# Mutating a Nanobody at the Surface of a Bacterial Toxin

The target was a bacterial toxin, and the binder was a nanobody (VHH) of 123 residues.

Target sequence: MAKFVLSPQAQKSLTQIQRYTFENYGKQQTSLYLNGLRKRMQQLAKSPLDGKPRSEIKTGYYSYYERRHTIYYRIRDTHIDIIDILHQSMEPDRHL

Starting nanobody: QVQLVESGGALVQPGGSLRLSCAASGFTHKILIVRWYRQAPGKEREWVAGILSGNGSTSYEDSVKGRFTISRDDARNTVYLQMNSLKPEDTAVYYCAALARDPDDPDDDKEYWGQGTQVTVSS

The predicted pose of the binder on its target:
Amino acid sequence: MAKFVLSPQAQKSLTQIQRYTFENYGKQQTSLYLNGLRKRMQQLAKSPLDGKPRSEIKTGYYSYYERRHTIYYRIRDTHIDIIDILHQSMEPDRHL
Amino acid sequence: QVQLVESGGALVQPGGSLRLSCAASGFTHKILIVRWYRQAPGKEREWVAGILSGNGSTSYEDSVKGRFTISRDDARNTVYLQMNSLKPEDTAVYYCAALARDPDDPDDDKEYWGQGTQVTVSS
């Protein structure tokens, strides 16, 4: 059963987060942080209504704040689509 | 012709119970989520509860947890909101909303709203 599906942009964002975290905090912190994000996305796939509706961005969009990033997703029949993962300082309407 | 029709709103005394219904018809694409909202006079519309069509997962606004229960009957295309231990603060027009795939663009979602049903809790 597919739990969540990363968009191409979400994959790029995760790569950028991995690079930034590794360069600034090292390998262990990178592993812990990225594993935390992945675990959150798995949990949201099981309980998608835990996120906040973000219809002001686009109908059907949801968000969930995790540490320093916000996970943006939408709900499908059997999985969630991860639209993007944005740093807390980024405005979603400029980047989604 | 897509329709959502709420029913079951009434005048009740504090501590009473009501069951609201949201009947869906005319949908050509699968409904993904049904949510209940409410709007009290002079206030903004607020989310109350939601239910996923896929796995039946539910979520509730904090002030109604333990008192309200959302459920569904797929055979009747109907979602219910059971409201127990009603308080005057629950007085509002209650709306159901359905999120479904846009029939004209399956990559997009569309939100549909009912016309609302009045719930009044007064001694």
């Amino acid at each position: 059963m597919a739990k969540f599906v990363l968009s191409p942009q979400a994959q790029k964002s995760l790569t950028q987060i991995q690079r930034y975290t590794f360069e600034n905090y090292g390998k262990q912190q990178t592993s812990l942080y990225l594993n935390g994000l992945r675990k959150r996305m798995q949990q949201l796939a099981k309980s998608p209504l835990d996120g906040k509706p973000r219809s002001e961005i686009k109908t059907g969009y949801y968000s969930y704040y995790e540490r320093r990033h916000t996970i943006y997703y939408r709900i499908r029949d059997t999985h969630i689509d991860i639209i993007d993962i944005l740093h807390q300082s980024m405005e979603p309407d400029r980047h989604l | 012709q897509v329709q959502l029709v709420e029913s079951g709103g009434a005048l009740v005394q504090p501590g009473g119970s009501l069951r609201l219904s949201c009947a869906a018809s005319g949908f050509t694409h699968k409904i993904l989520i049904v949510r209940w909202y409410r709007q009290a006079p002079g206030k903004e519309r607020e989310w109350v509860a939601g239910i996923l069509s896929g796995n039946g997962s539910t979520s509730y606004e904090d002030s109604v947890k333990g008192r309200f229960t959302i459920s569904r009957d797929d055979a009747r295309n109907t979602v219910y909101l059971q409201m127990n231990s009603l308080k005057p603060e629950d007085t509002a027009v209650y709306y159901c909303a359905a999120l479904a795939r846009d029939p004209d663009d399956p990559d997009d979602d569309k939100e549909y709203w009912g016309q609302g049903t009045q719930v009044t809790v007064s001694s």

The site on the toxin comprised a largely helical stretch from A45 to D50, a loop containing K58, T59 and G60, the strand residues Y62, R74 and I75, and a loop from R76 to H79. Numbering is sequential along each chain and follows no antibody scheme.

All structures and mutational effects came from computation, not from experiment. Each mutant was compared with the parent sequence, meaning the best design up to that point.

## Around toxin T59 and L49

The first mutant, K110Y in CDR3, was predicted to be inconsequential. Lysine only grazed toxin T59, and tyrosine did the same. A backbone hydrogen bond appeared from binder P106 to toxin R74, but it brought no clear benefit, and the parent sequence was retained.

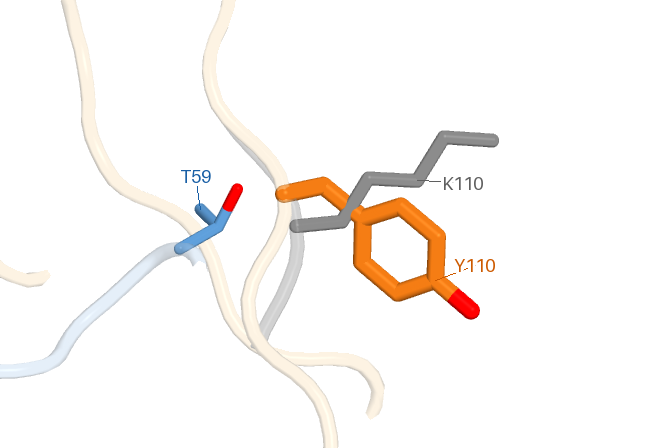
K110Y beside toxin T59, with the old side chain in gray, the new one in orange and the target in blue. These views use one predicted model apiece and draw its polar contacts as dashes; the text counts only contacts that most of the models share.

For T58H in CDR2, the computed affinity was similar to that of the parent sequence. Both side chains lay at the edge of toxin L49, so the larger ring apparently found no more surface to cover. Threonine stayed.

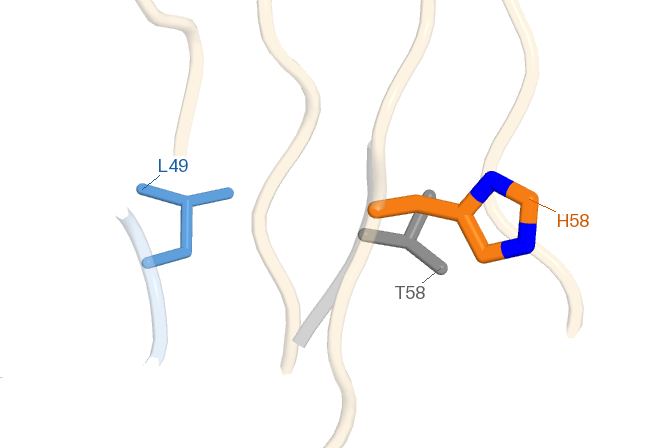
T58H beside toxin L49.

Introducing D109H into CDR3 gave far looser predicted binding. The aspartate had rested against toxin T59 and G60 and formed a salt bridge with R76, whereas the mutant could not be placed reliably on the target. Histidine is bulkier and lacks the negative charge, either of which could have disrupted this arrangement. The mutation was discarded.

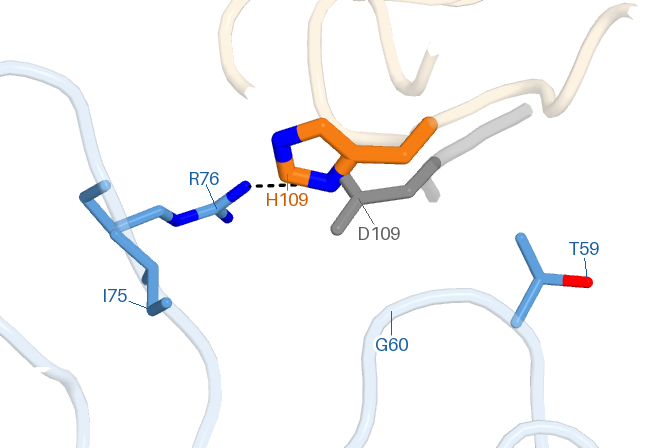
D109H with toxin T59, G60, I75 and R76.

Once S57N was made in CDR2, the binder was expected to grip about as tightly as before. Asparagine, like serine, merely brushed toxin K46, S47 and L49. This exchange of small polar residues was not kept.

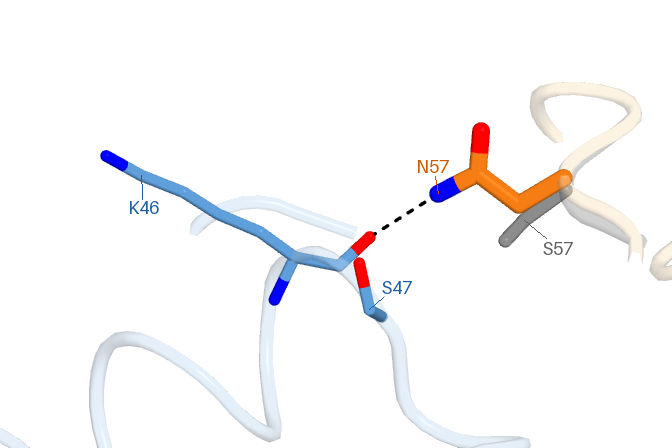
S57N beside toxin K46 and S47.

## The surface formed by toxin P48, L49, Y62 and I75

The computed verdict on I33N in CDR1 was strongly detrimental. Isoleucine had packed against toxin L49, Y62 and I75, and with asparagine no dependable binding arrangement emerged. A polar amide probably gained too little on this largely hydrophobic surface to repay the cost of shedding water. The parent sequence stood.

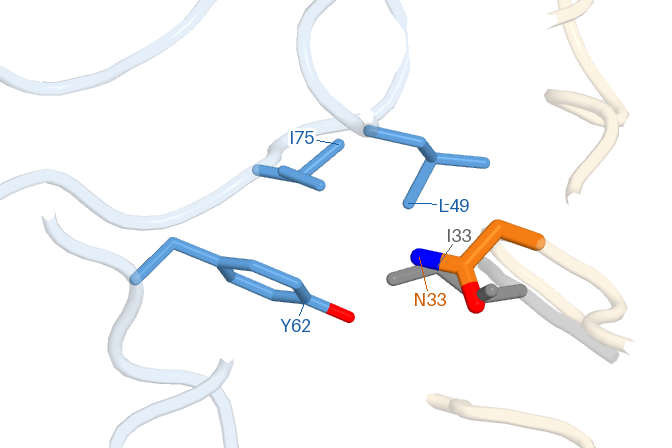
I33N with toxin L49, Y62 and I75.

The CDR2 mutant S59I had a modelled affinity close to the parent's and was set aside. Both residues lay against toxin L49. Elsewhere, binder R35 lost its hydrogen bond to toxin Y62, binder N55 lost its bond to the toxin K46 backbone, and binder L52 lost contact with toxin I75. These losses may have offset any benefit from a more hydrophobic side chain.

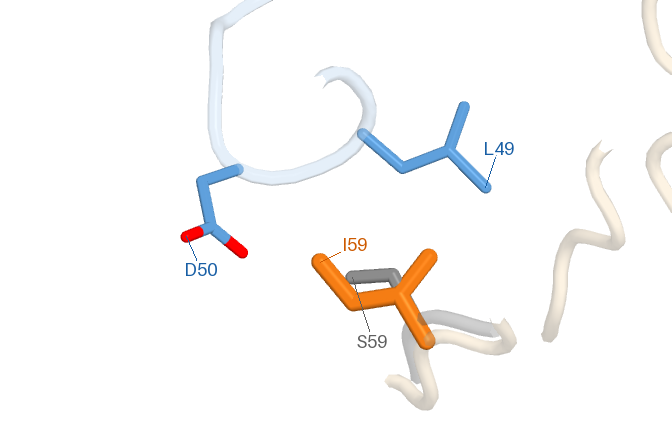
S59I beside toxin L49 and D50.

When L52K was introduced into CDR2, predicted binding held steady. Leucine had contacted toxin P48, L49 and I75. Lysine kept P48 and I75, gave up L49, and hydrogen-bonded to the backbone of toxin R76 and D77. Toxin D77 also gained a salt bridge with binder K30 and a hydrogen bond from binder S53. The cost of partly burying a charge may have cancelled these gains, and leucine remained.

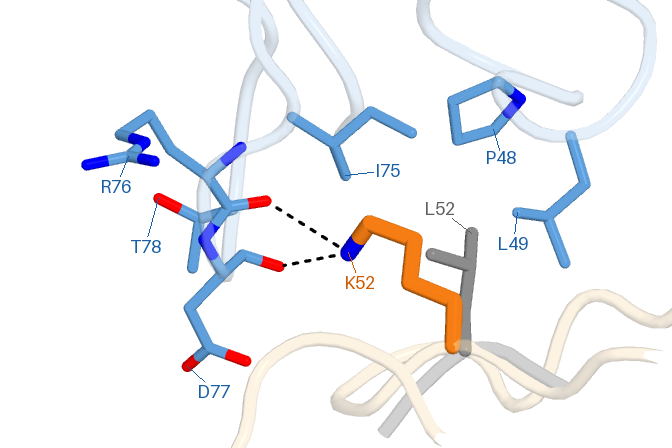
L52K with toxin P48, L49 and I75 to T78.

With I33V in place, the nanobody was predicted to hold the toxin more tightly, and this mutant became the parent sequence. Valine kept the contact with toxin L49 but lost those with Y62 and I75, so the contacts alone did not explain the gain. Taken with I33N, the result suggested that this position needed a nonpolar side chain and accommodated the smaller one more easily.

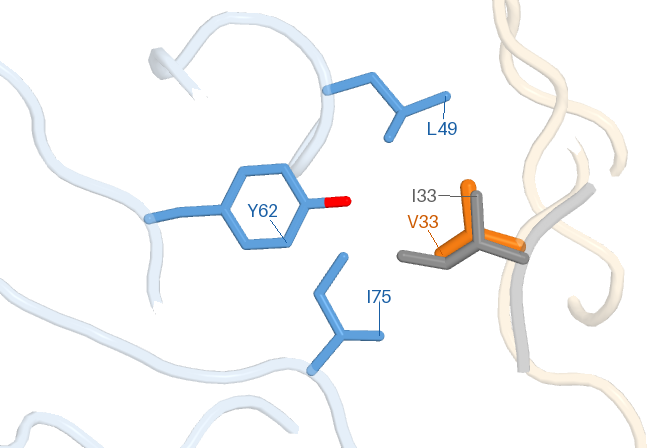
I33V with toxin L49, Y62 and I75.

## CDR3 and toxin K58, R74 and R76

The double mutant S57V with D109G was computed to be highly detrimental and was dropped. Binder S57 had only skimmed toxin K46, S47 and L49, while binder D109 had supplied packing against toxin T59 and G60 and the salt bridge to R76. The mutant had no convincing position on the target. The earlier D109H result made loss of the aspartate the likelier cause, although neither mutation was tested alone.

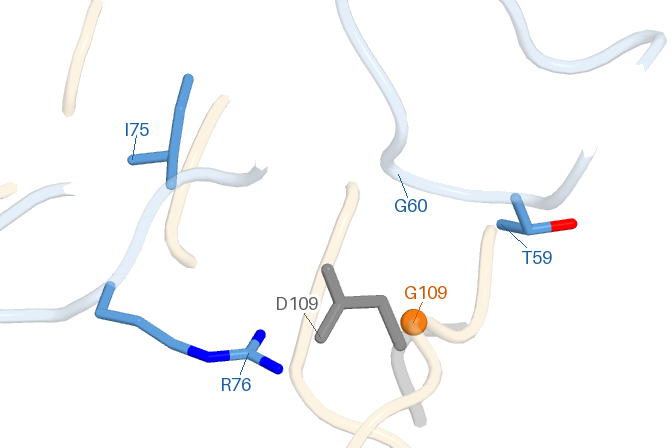
D109G with toxin T59, G60, I75 and R76.

For R35A in CDR1 together with D108R in CDR3, predicted affinity was higher, and both mutations joined I33V in the parent sequence. Binder R35 had touched toxin P53 and hydrogen-bonded to Y62, whereas alanine made no lasting contact. Binder D108 had formed a salt bridge with toxin K58, whereas arginine put a like charge beside it. Binder D109 also lost contact with toxin G60. These apparent losses did not account for the improvement, and neither mutation could be credited separately.

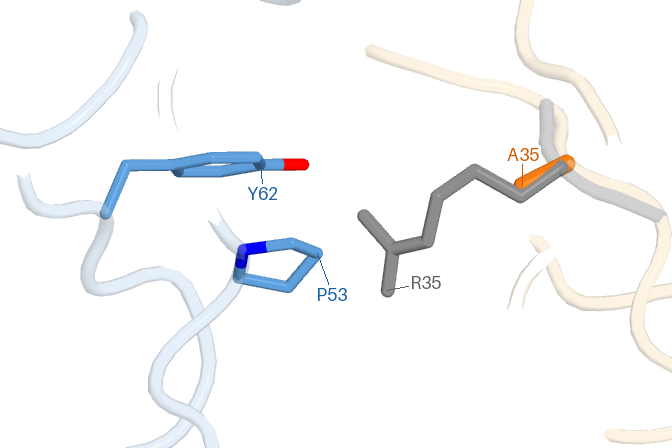
R35A with toxin P53 and Y62.

Introducing R101K and D107E left modelled binding about level, and the pair was not adopted. Both preserved charge: binder residue 101 still held a positive group near toxin R76, and binder residue 107 kept its backbone hydrogen bond to toxin R74. At toxin D77, packing and a salt bridge from binder K30 replaced the contact from binder L32.

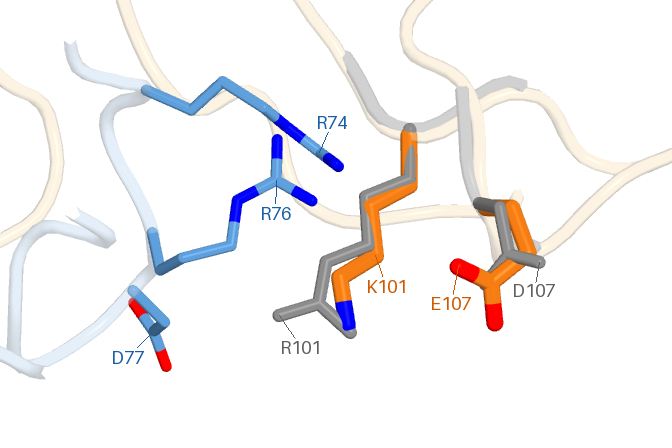
R101K and D107E with toxin R74, R76 and D77.

After R101Q, the expected grip was about that of the parent sequence, which was retained. Glutamine removed the like charge near toxin R76 and scarcely reached that residue. Binder K30 again replaced L32 against toxin D77. The apparent repulsion therefore seemed to have cost little.

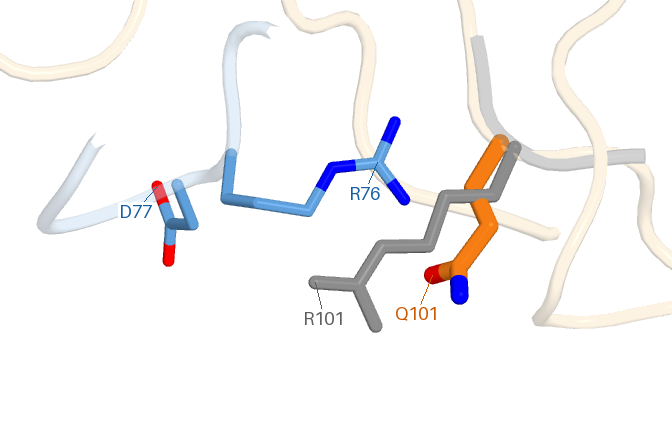
R101Q beside toxin R76 and D77.

The R101A mutant was computed to be neutral and was not carried forward. Alanine removed the charge near toxin R76 and made no persistent contact of its own. Binder K30 gained packing and a salt bridge with toxin D77, and binder V33 reached toxin I75. Since arginine, lysine, glutamine and alanine fared alike, binder position 101 probably contributed little.

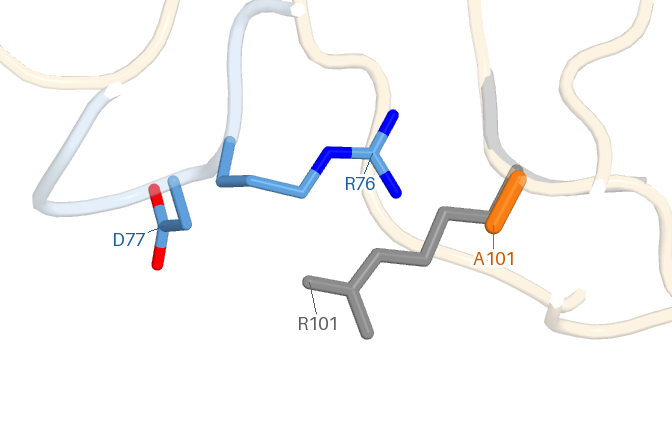
R101A beside toxin R76 and D77.

## The toxin loop from R76 to H79

The predicted affinity of L52Y was higher than the parent's, and the mutation was added to the parent sequence. Tyrosine gave up leucine's contact with toxin L49, kept P48 and I75, and hydrogen-bonded to the backbone of toxin R76 and D77. Lysine had made similar contacts without benefit in an earlier parent, so the advantage plausibly came from making them with a rigid, uncharged side chain. In addition, binder V33 met toxin I75, binder N55 bonded to the toxin K46 backbone, and binder D109 gained a salt bridge with toxin R74.

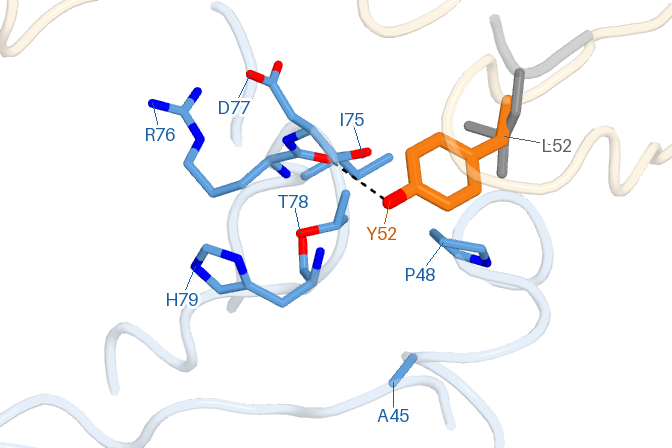
L52Y with toxin A45, P48 and I75 to H79.

When R101E and K110V were introduced together, computed binding was essentially unchanged, and neither was kept. Glutamate turned the like-charge pairing with toxin R76 into a salt bridge, while valine, like lysine, only brushed toxin T59. Binder K30 gained packing and a salt bridge with toxin D77, and binder D109 regained toxin G60. Salt bridges exposed to water often yield little net energy, which may have been the case here.

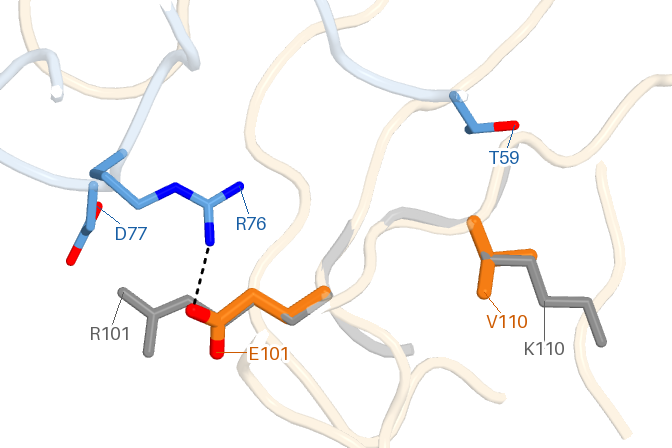
R101E and K110V with toxin T59, R76 and D77.

Once Y52R and D107E were made, the nanobody was predicted to grip far more loosely, and the pair was rejected. Arginine still lay against toxin P48 and I75, but bonded to the backbone of toxin A45, R76 and H79, where tyrosine had bonded to R76 and D77. Binder E107 kept the backbone bond to toxin R74, and binder R108 was no longer close to toxin K58. These contacts did not readily explain so large a loss. Because D107E had been tolerated alongside R101K, replacing the ring with a charged group was the more plausible cause, though it was not isolated.

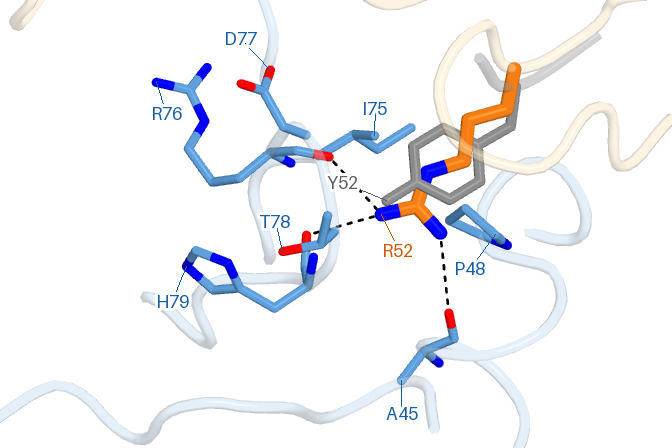
Y52R with toxin A45, P48 and I75 to H79.

## The edges near toxin K46, T59 and D77

The CDR2 pair S57A and S59R was predicted to be of little consequence and was not retained. In this parent, binder S57 and S59 hydrogen-bonded to the backbone of toxin K46 and L49, respectively, and both bonds were lost. Alanine only skirted toxin K46, S47 and L49, while arginine kept the packing on L49 and extended it to D50, perhaps in compensation.

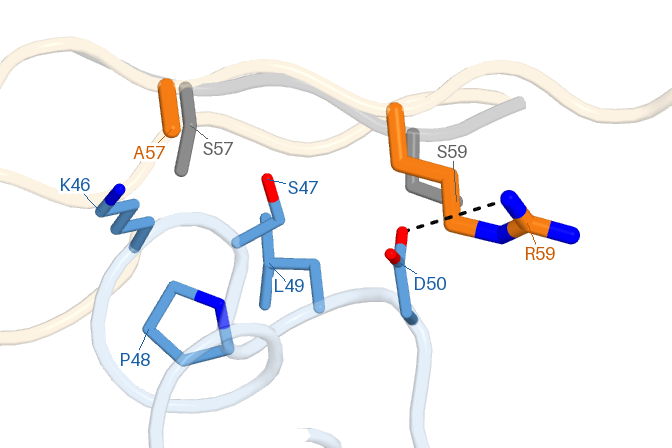
S57A and S59R with toxin K46 to D50.

For K30P in CDR1 with K110V in CDR3, modelled affinity was similar to that of the parent sequence, which stayed in place. Proline gave up a marginal contact with toxin D77, and valine preserved an equally faint one with toxin T59. Neither lysine appeared to matter much.

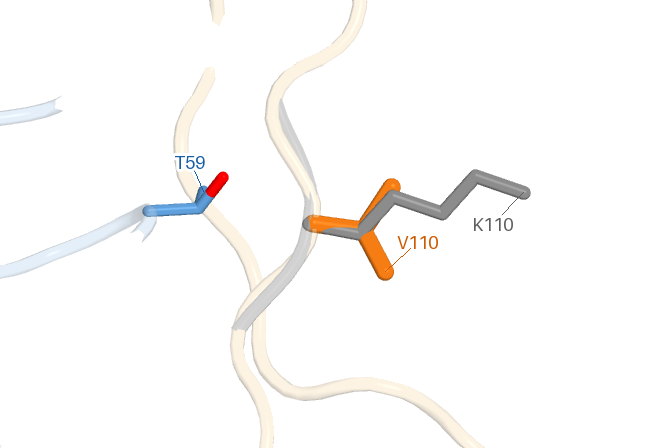
K110V beside toxin T59.

## The interface as a whole

The best design carried I33V, R35A, L52Y and D108R. It was predicted to bind far better than the starting nanobody, and its interface was modelled with confidence.

Final nanobody: QVQLVESGGALVQPGGSLRLSCAASGFTHKILVVAWYRQAPGKEREWVAGIYSGNGSTSYEDSVKGRFTISRDDARNTVYLQMNSLKPEDTAVYYCAALARDPDDPDRDKEYWGQGTQVTVSS

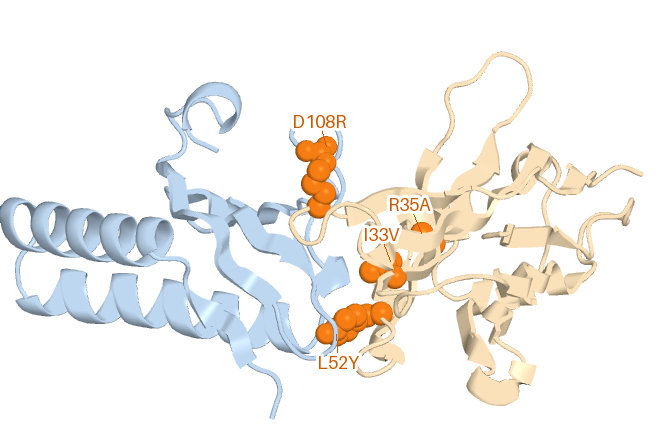
The final complex, with the toxin in pale blue, the nanobody in pale orange and the side chains that differ from the start as orange spheres.

The predictions favored a binder built around three positions. At 33, a small hydrophobic side chain suited toxin L49 and I75. At 52, tyrosine covered toxin P48 and I75 while bonding to the backbone of R76 and D77. At 109, aspartate lay against toxin T59 and paired with R74 and R76. Binder L32, N55, S57, S59, L99 and D107 supplied the surrounding contacts, and A35 with R108 was favored as a pair for reasons that remained unclear.

The predictions argued against a polar residue at binder position 33, against replacing D109 and, less certainly, against arginine at 52. Binder positions 30, 57, 58, 59, 101 and 110 each tolerated substitution without predicted gain, and an added salt bridge or hydrogen bond was not in itself a sign of a better design.